Designing a minibinder against mammalian ependymin-related protein 1

The target was mammalian ependymin-related protein 1 from Pteriomorphia, possibly a single domain of it.

Target sequence: MALKKILINARVVQLDYVENRVNRFMFNYDAVNKREAIFEELSEFTPGRRFYEYLVLANEGVEYKVDLRTRNCTKAPARPWRDIEIPPNATFVDEYTMGGPGENIVLQQWSDASPLRHNARRYISFTLNNCYLSSEDILLGGANVTDSISNRFYNLVEGIPNPNVFVVPPSCQQTKYHQTEPFTLWP

Starting binder: SRTKKIVDKMKKMNKKELIEYVEENINVSKYFIYRLLKGGKKDMKIVIKQIKQILEERERKAQ

Modelled complex:
Amino acid sequence: MALKKILINARVVQLDYVENRVNRFMFNYDAVNKREAIFEELSEFTPGRRFYEYLVLANEGVEYKVDLRTRNCTKAPARPWRDIEIPPNATFVDEYTMGGPGENIVLQQWSDASPLRHNARRYISFTLNNCYLSSEDILLGGANVTDSISNRFYNLVEGIPNPNVFVVPPSCQQTKYHQTEPFTLWP
Amino acid sequence: SRTKKIVDKMKKMNKKELIEYVEENINVSKYFIYRLLKGGKKDMKIVIKQIKQILEERERKAQ
Repeated sequence: MALKKILINARVVQLDYVENRVNRFMFNYDAVNKREAIFEELSEFTPGRRFYEYLVLANEGVEYKVDLRTRNCTKAPARPWRDIEIPPNATFVDEYTMGGPGENIVLQQWSDASPLRHNARRYISFTLNNCYLSSEDILLGGANVTDSISNRFYNLVEGIPNPNVFVVPPSCQQTKYHQTEPFTLWP
Repeated sequence: SRTKKIVDKMKKMNKKELIEYVEENINVSKYFIYRLLKGGKKDMKIVIKQIKQILEERERKAQ
């Protein structure tokens, strides 16, 4: 049995008050090779909005942002790799059930500081027995919380259905760094 | 308190004793067992601290 989740595919619904939008995306996570591939899905609530693929290659220190319409690719330094686990410095918040009678599951909620969000307060929940990631909420603005980002993880399976998601697109082979901070700010 | 007695007992155990004790006596995620198996003294301290927090909340709710 693994100490932490190694290969995960999930669908994510994200509420992002910073960008004033709802994002829906496919999340692919590979802790063996320290890679993530994220594909934003078309949102009918924001006409004209651009949608991106993000490819994080932590062992190579880079991440790519690919416009899904044009395939234009830009590059940034990768965020530090973080395993999907109960963080070692996390404080236990609560234990509760999700669902109702005859169809519930026990979850545990932990709090820590998000290193990708300048140590903003983060609440993260996992299933009790096998520690599967369920939710993440990040509170922004320091002492005076002004904003939040909420992630809900659905349809979680172990394994990567399409391993080609991790192949670097040709348009990314010759890009230079677009910015000094990572594109992806979660997990 | 009950939680304090359990925590004090765990702090006196070696790694093998702690794994067996947690596995047999404490209803927590398999994650904690794996962290103990793969980790050293720092991980034992982290696990004991986090289990203490879980047990404290369970004890509070039982009142």

All structures and outcomes described here came from computer predictions, and none was measured.

The first mutant changed binder Tyr34 to Val in helix 3, and Gln50 to Lys and Arg58 to Lys in helix 4. Tyr34 had rested on the target's first three residues, Gln50 had hydrogen-bonded to the backbone of target Pro87, Pro88 and Ala90, and Arg58 had formed a salt bridge with target Glu95. The mutant ranked far lower than the start. No reliable complex emerged, and the damage could not be assigned to any one substitution.

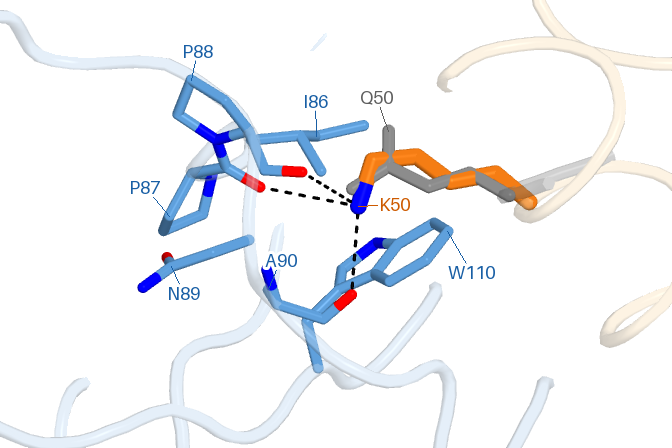
Gln50 to Lys near target Pro87, Pro88 and Ala90, with the old side chain gray, the new one orange and target residues blue. In every panel, a dashed line is a polar contact in that particular model; the text follows the consensus of the predictions, so the two can differ.

Binder Tyr31 to His altered a helix 3 residue that lay against target Leu3, Glu85, Ile86 and Cys131 and hydrogen-bonded to the Ile86 backbone. Predicted binding was improved, and this mutant became the incumbent, the design on which further substitutions were made. Histidine touched only Ile86 and Cys131. The smaller ring may have fitted more comfortably, but the contacts did not explain the gain.

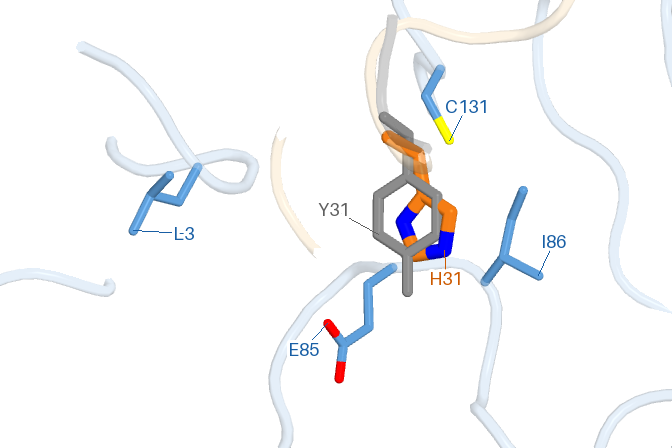
Tyr31 to His beside target Leu3, Glu85, Ile86 and Cys131.

In the binder loop before helix 3, Asn27 to Thr was paired with Ser29 to Pro. Both old residues had grazed target Leu128 and Asn129, and the serine also Cys131. The pair ranked higher and was carried forward. Thr27 remained peripheral, while Pro29 settled against target Ile86, Gln108, Leu128 and Cys131. Proline plausibly added nonpolar contact and stiffened the loop, though it was not tested alone.

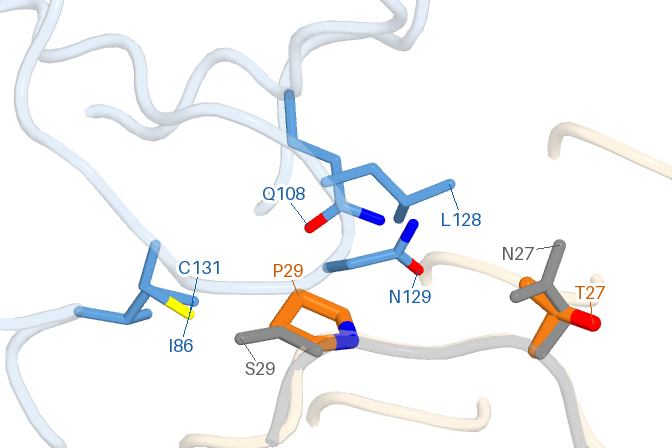
Ser29 to Pro and Asn27 to Thr with target Ile86, Gln108, Leu128, Asn129 and Cys131.

The next mutant combined Lys30 to Arg and Phe32 to Tyr in helix 3 with Gln53 to Arg in helix 4. On the target, Lys30 had hydrogen-bonded to Asn129 and Asn130, Phe32 had touched Trp110, and Gln53 had bonded to the Phe92 backbone. Predicted binding was greatly reduced. Each substitution was chemically modest, yet the binder could not be placed reliably, leaving the cause unknown.

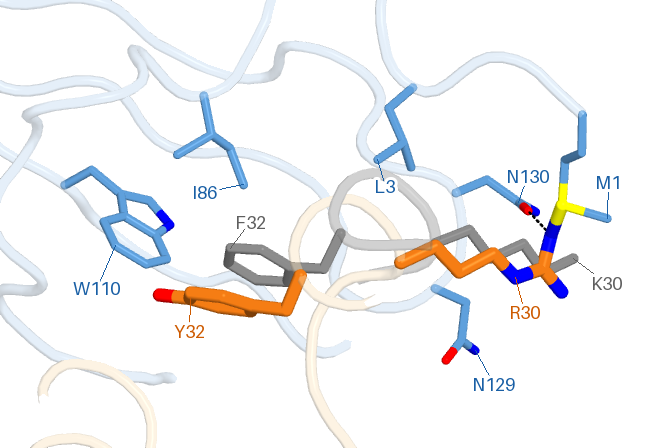
Lys30 to Arg and Phe32 to Tyr near target Trp110, Asn129 and Asn130.

Binder Tyr34 to Gln and Gln53 to Asn changed the ring covering target Met1, Ala2 and Leu3 and the amide bonded to the backbone of target Phe92. This mutant ranked far below the incumbent. Gln34 reached only Leu3, and Asn53 touched Phe92 without the hydrogen bond. Both replacements may have been too small to do the old jobs.

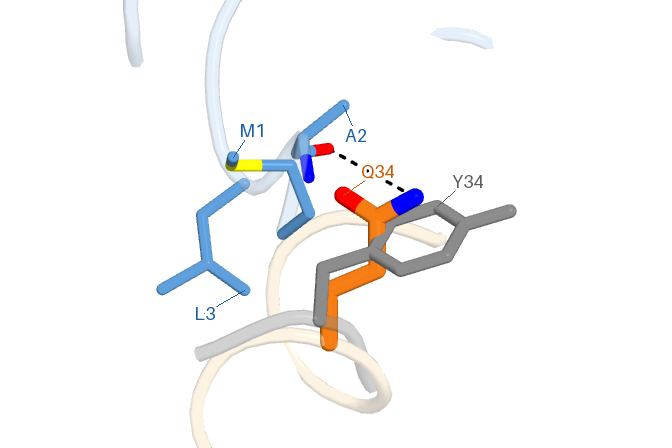
Tyr34 to Gln beside target Met1, Ala2 and Leu3.

Pro29 to Ser reverted the loop residue nestled by target Ile86 and Leu128. It came with Arg35 to Gln in helix 3, where arginine had formed a salt bridge with target Glu85, bonded to the Ile86 backbone and leaned on Pro88. The mutant was predicted to bind more weakly. Ser29 hydrogen-bonded to the Leu128 backbone, but Gln35 only brushed Glu85. The new bond apparently could not repay the lost packing and charge pairing.

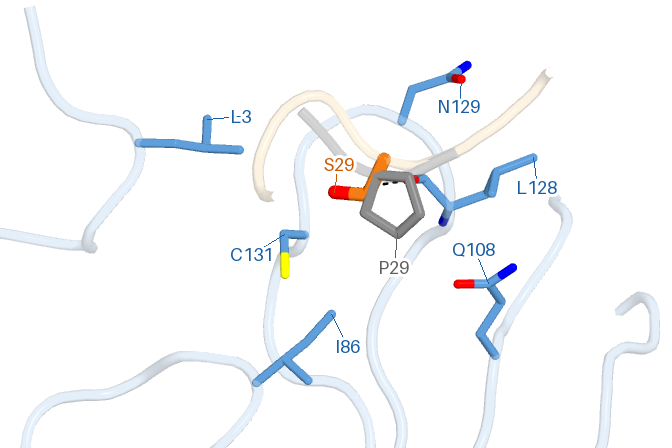
Pro29 to Ser among target Ile86, Gln108, Leu128 and Cys131.

Pro29 to Leu and Arg35 to Phe revisited those same contacts, joined by Glu57 to Phe in helix 4. Glu57 had lain on target Phe92, close to the similarly charged Asp94. Together they were predicted to impair binding severely. The binder shifted, with Phe35 meeting target Lys4, Asn130 and Cys131, Leu29 making little contact, and Phe32 leaving target Trp110. The added hydrophobic bulk seemingly did not support the original arrangement.

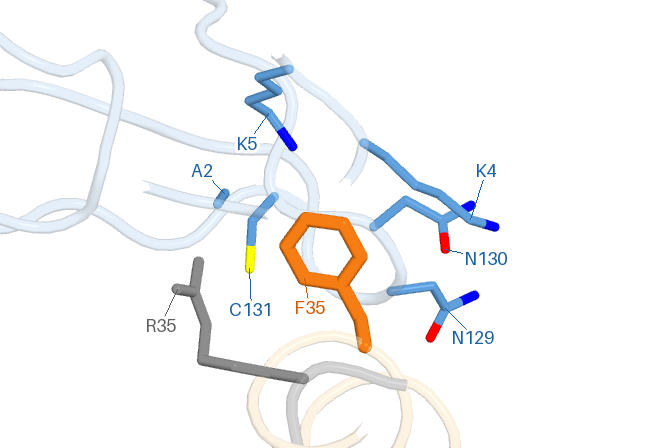
Arg35 to Phe near target Lys4, Asn130 and Cys131, with the old binder laid onto the new pose.

Glu57 to Val and Arg58 to Trp replaced the binder's acid near target Asp94 and its salt bridge partner for target Glu95. The mutant ranked much lower. Val57 still touched target Phe92, and Trp58 lay against Glu95. Covering that carboxylate with an uncharged ring probably cost more than removing the repulsion at position 57 could return.

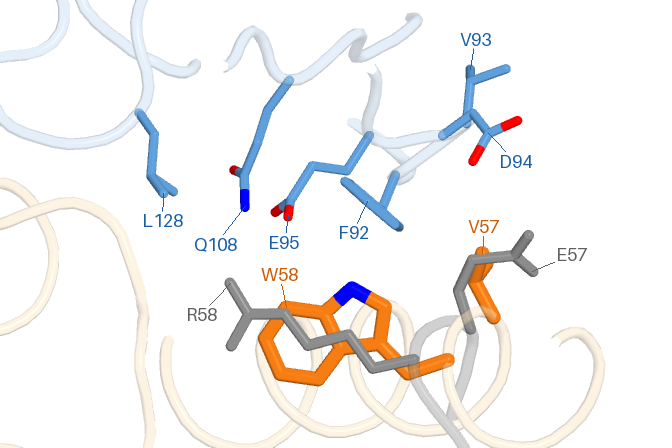
Glu57 to Val and Arg58 to Trp facing target Phe92, Asp94 and Glu95.

Glu57 to Tyr was then tried alone, at the same spot over target Phe92 and Asp94. Predicted binding was essentially unchanged, and the incumbent stayed. Tyrosine spread across this target strand and hydrogen-bonded to Asp94 and the Glu95 backbone. However, binder Lys61 lost its own bonds to those same partners, so the gains and losses may have cancelled.

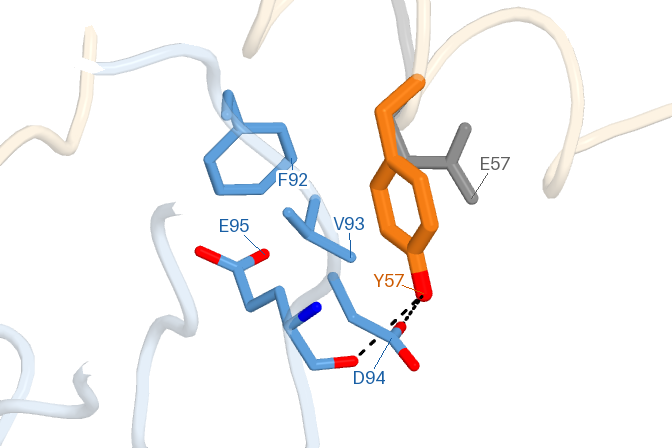
Glu57 to Tyr alongside target Phe92, Val93, Asp94 and Glu95.

Val28 to Leu, at a binder loop position that skimmed target Leu128, accompanied Arg35 to Met, at the partner of target Glu85, Ile86 and Pro88. The pair ranked lower. Leu28 stayed marginal, and Met35 touched target Ala2 instead. Methionine is long but lacks arginine's charge and hydrogen bond donors, a likely reason for the decline.

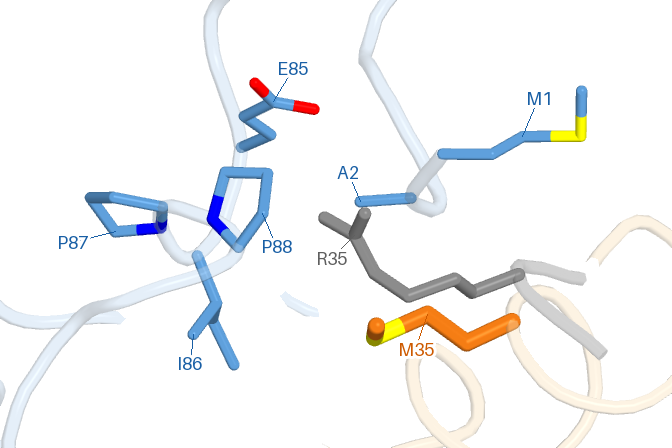
Arg35 to Met with target Ala2, Glu85, Ile86 and Pro88.

Another mutant carried Val28 to Phe, Gln50 to Ile and Glu57 to His. The old residues had, respectively, grazed target Leu128, bonded to the target loop around Pro88, and rested on target Phe92. It was predicted to bind far more weakly and gave no dependable binding arrangement. Isoleucine's inability to form side-chain hydrogen bonds was one possible cause.

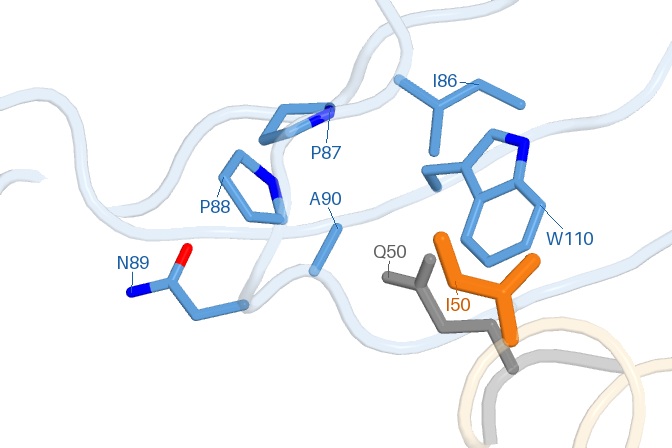
Gln50 to Ile by target Pro87, Pro88, Ala90 and Trp110.

Lys30 to Ala, Arg35 to Gln and Ile54 to Lys came next. Lys30 had bonded to target Asn129 and Asn130, Arg35 had paired with target Glu85, and Ile54 in helix 4 had sat against target Phe92 and Trp110. Predicted binding was sharply reduced, with no trustworthy complex to inspect. Placing a charge in the aromatic patch may have compounded the removal of polar contacts.

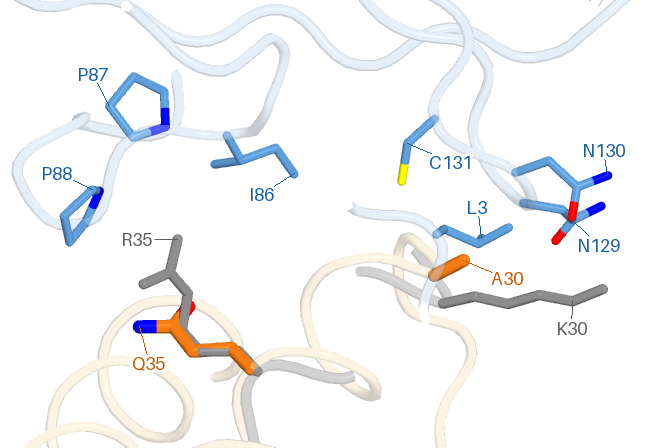
Lys30 to Ala and Arg35 to Gln near target Ile86, Pro88 and Asn130, with the mutant laid onto the earlier design's pose.

Binder Lys9 to Met changed a helix 1 residue with no consistent target contact. The mutant ranked about level with the incumbent and was not kept. Methionine did not engage the target either, as one might expect so far from the interface.

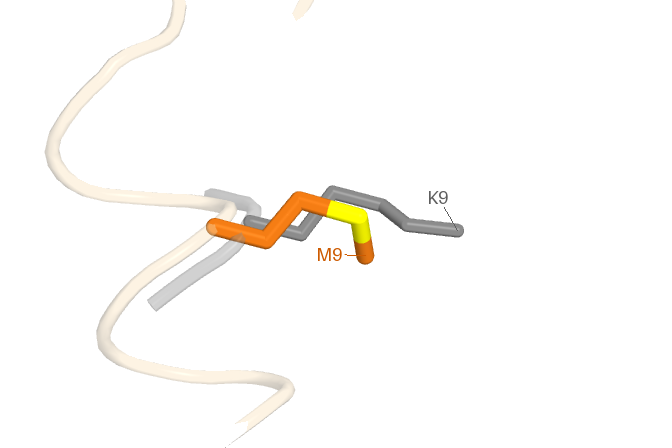
Lys9 to Met, with no target residue close enough to be drawn.

Lys30 to Tyr and Gln50 to Arg exchanged the binder's hydrogen bond partners for two target loops, around Asn130 and Pro88. This mutant ranked far lower, and its position on the target was uncertain. The bulkier side chains may have fitted poorly against those loops, although their effects could not be separated.

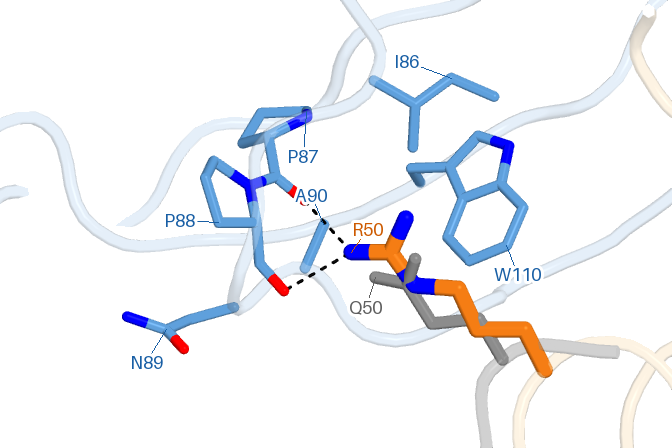
Gln50 to Arg near target Pro87, Pro88, Ala90 and Trp110.

Gln50 to Ile was also made alone, replacing the amide that bonded to the backbone of target Pro87, Pro88 and Ala90 and lay against Trp110. It was predicted to impair binding greatly, and no convincing complex formed. This suggested that the target's backbone needed a polar partner of the right shape, consistent with the poor showing of every mutant carrying Lys, Arg or Ile here.

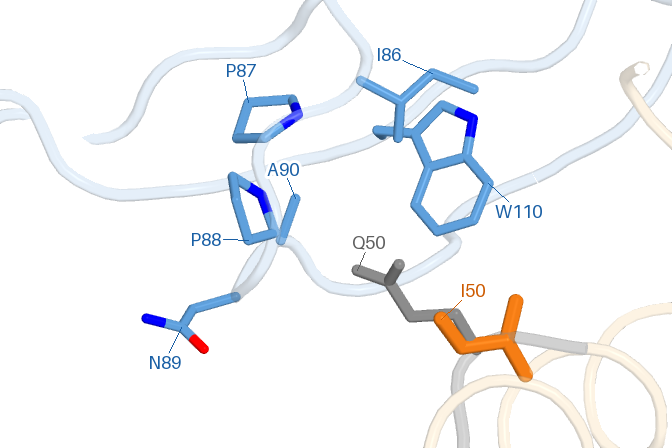
Gln50 to Ile with the target loop from Ile86 to Ala90 and Trp110.

Val28 to Leu, Phe32 to Leu and Glu57 to Tyr were then combined. On the target, Val28 had brushed Leu128, Phe32 had touched Trp110, and Glu57 had sat on Phe92 near Asp94. The mutant was predicted to bind more tightly and became the incumbent. Leu28 remained marginal, Leu32 kept the Trp110 contact, and Tyr57 hydrogen-bonded to target Asp94 and the Glu95 backbone. Since Tyr57 alone had been neutral, the gain presumably involved one or both leucines, perhaps through small adjustments that brought binder Thr27 onto target Leu128 and His31 onto target Glu85.

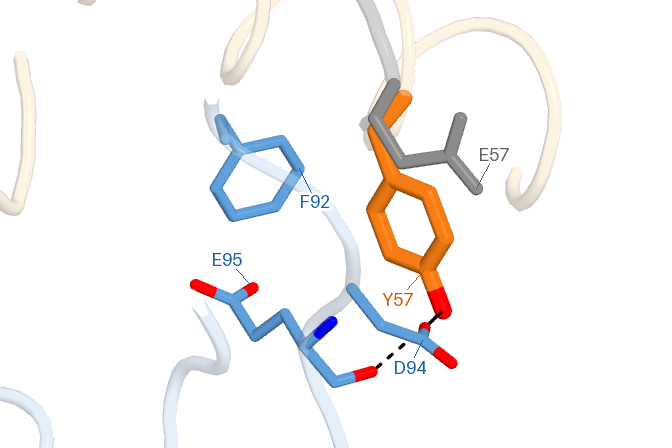
Glu57 to Tyr against target Phe92, Asp94 and Glu95.

On this background, helix 3 received His31 to Met, Leu32 to Phe and Arg35 to Tyr. His31 and Arg35 had both bonded to the backbone of target Ile86, Arg35 had also paired with Glu85, and Leu32 had touched target Trp110. The mutant ranked much lower. Met31 kept the packing without the hydrogen bond, Phe32 reached Ile86 and Trp110, and Tyr35 hydrogen-bonded to Glu85 and the Ile86 backbone. Neutral bonds may have been a poor replacement for the salt bridge, though the other changes could have contributed.

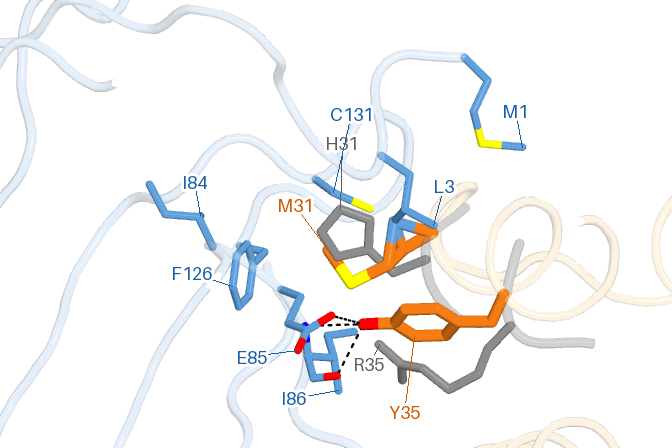
His31 to Met and Arg35 to Tyr among target Leu3, Glu85, Ile86 and Cys131.

Arg35 to Lys and Ile54 to Val shortened the binder residues facing target Glu85 and the target's Phe92 and Trp110, respectively. Predicted binding was greatly reduced. Lys35 merely grazed target Pro88, without the salt bridge or backbone bond, while Val54 kept both aromatic neighbours. Positive charge alone seemed insufficient at position 35, although looser packing by valine could also have mattered.

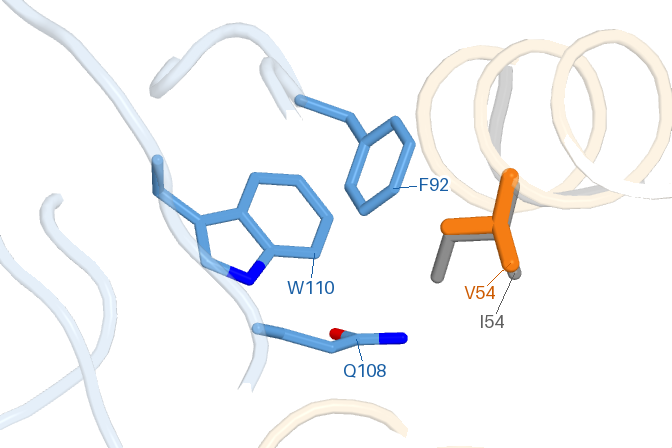
Ile54 to Val beside target Phe92, Gln108 and Trp110.

The best design overall carried Asn27 to Thr, Val28 to Leu, Ser29 to Pro, Tyr31 to His, Phe32 to Leu and Glu57 to Tyr. It ranked far higher than the start, with a confidently predicted interface.

Final binder: SRTKKIVDKMKKMNKKELIEYVEENITLPKHLIYRLLKGGKKDMKIVIKQIKQILEYRERKAQ

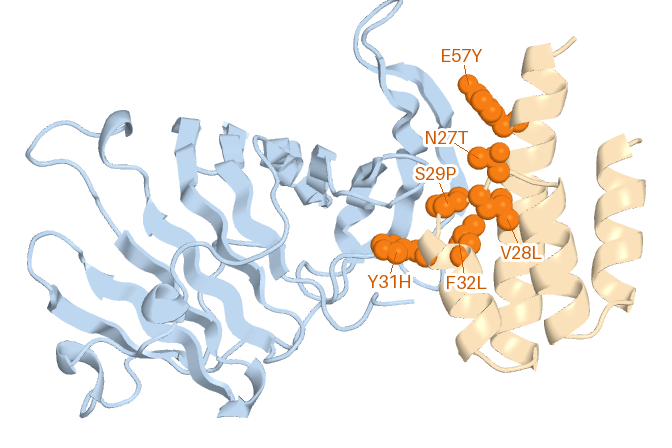
The whole final complex, with the target pale blue, the binder pale orange and side chains that differ from the start as orange spheres.

The predictions favored a binder that met the target loop from Glu85 to Ala90 with specific polar groups: glutamine at binder position 50 for the backbone, and arginine at 35 for both Glu85 and the Ile86 backbone. Every mutant that replaced either ranked lower, though only Gln50 was tested alone. Nearby, histidine was preferred to tyrosine at 31, and proline at 29, introduced with Thr27, supplied compact packing.

Around target Phe92 and Trp110, the favored design had nonpolar Leu32 and Ile54, with Gln53 reaching the strand's backbone. It kept aromatic Tyr34 over the target's N terminus, Lys30 by target Asn129 and Asn130, and positive Arg58 opposite target Glu95. Tyr57 fitted, but was part of a gain only alongside Leu28 and Leu32. Mostly on the evidence of combined substitutions, the predictions argued against trading polar anchors for hydrophobic bulk, shortening side chains that reached the target's backbone, or putting a charge at position 54.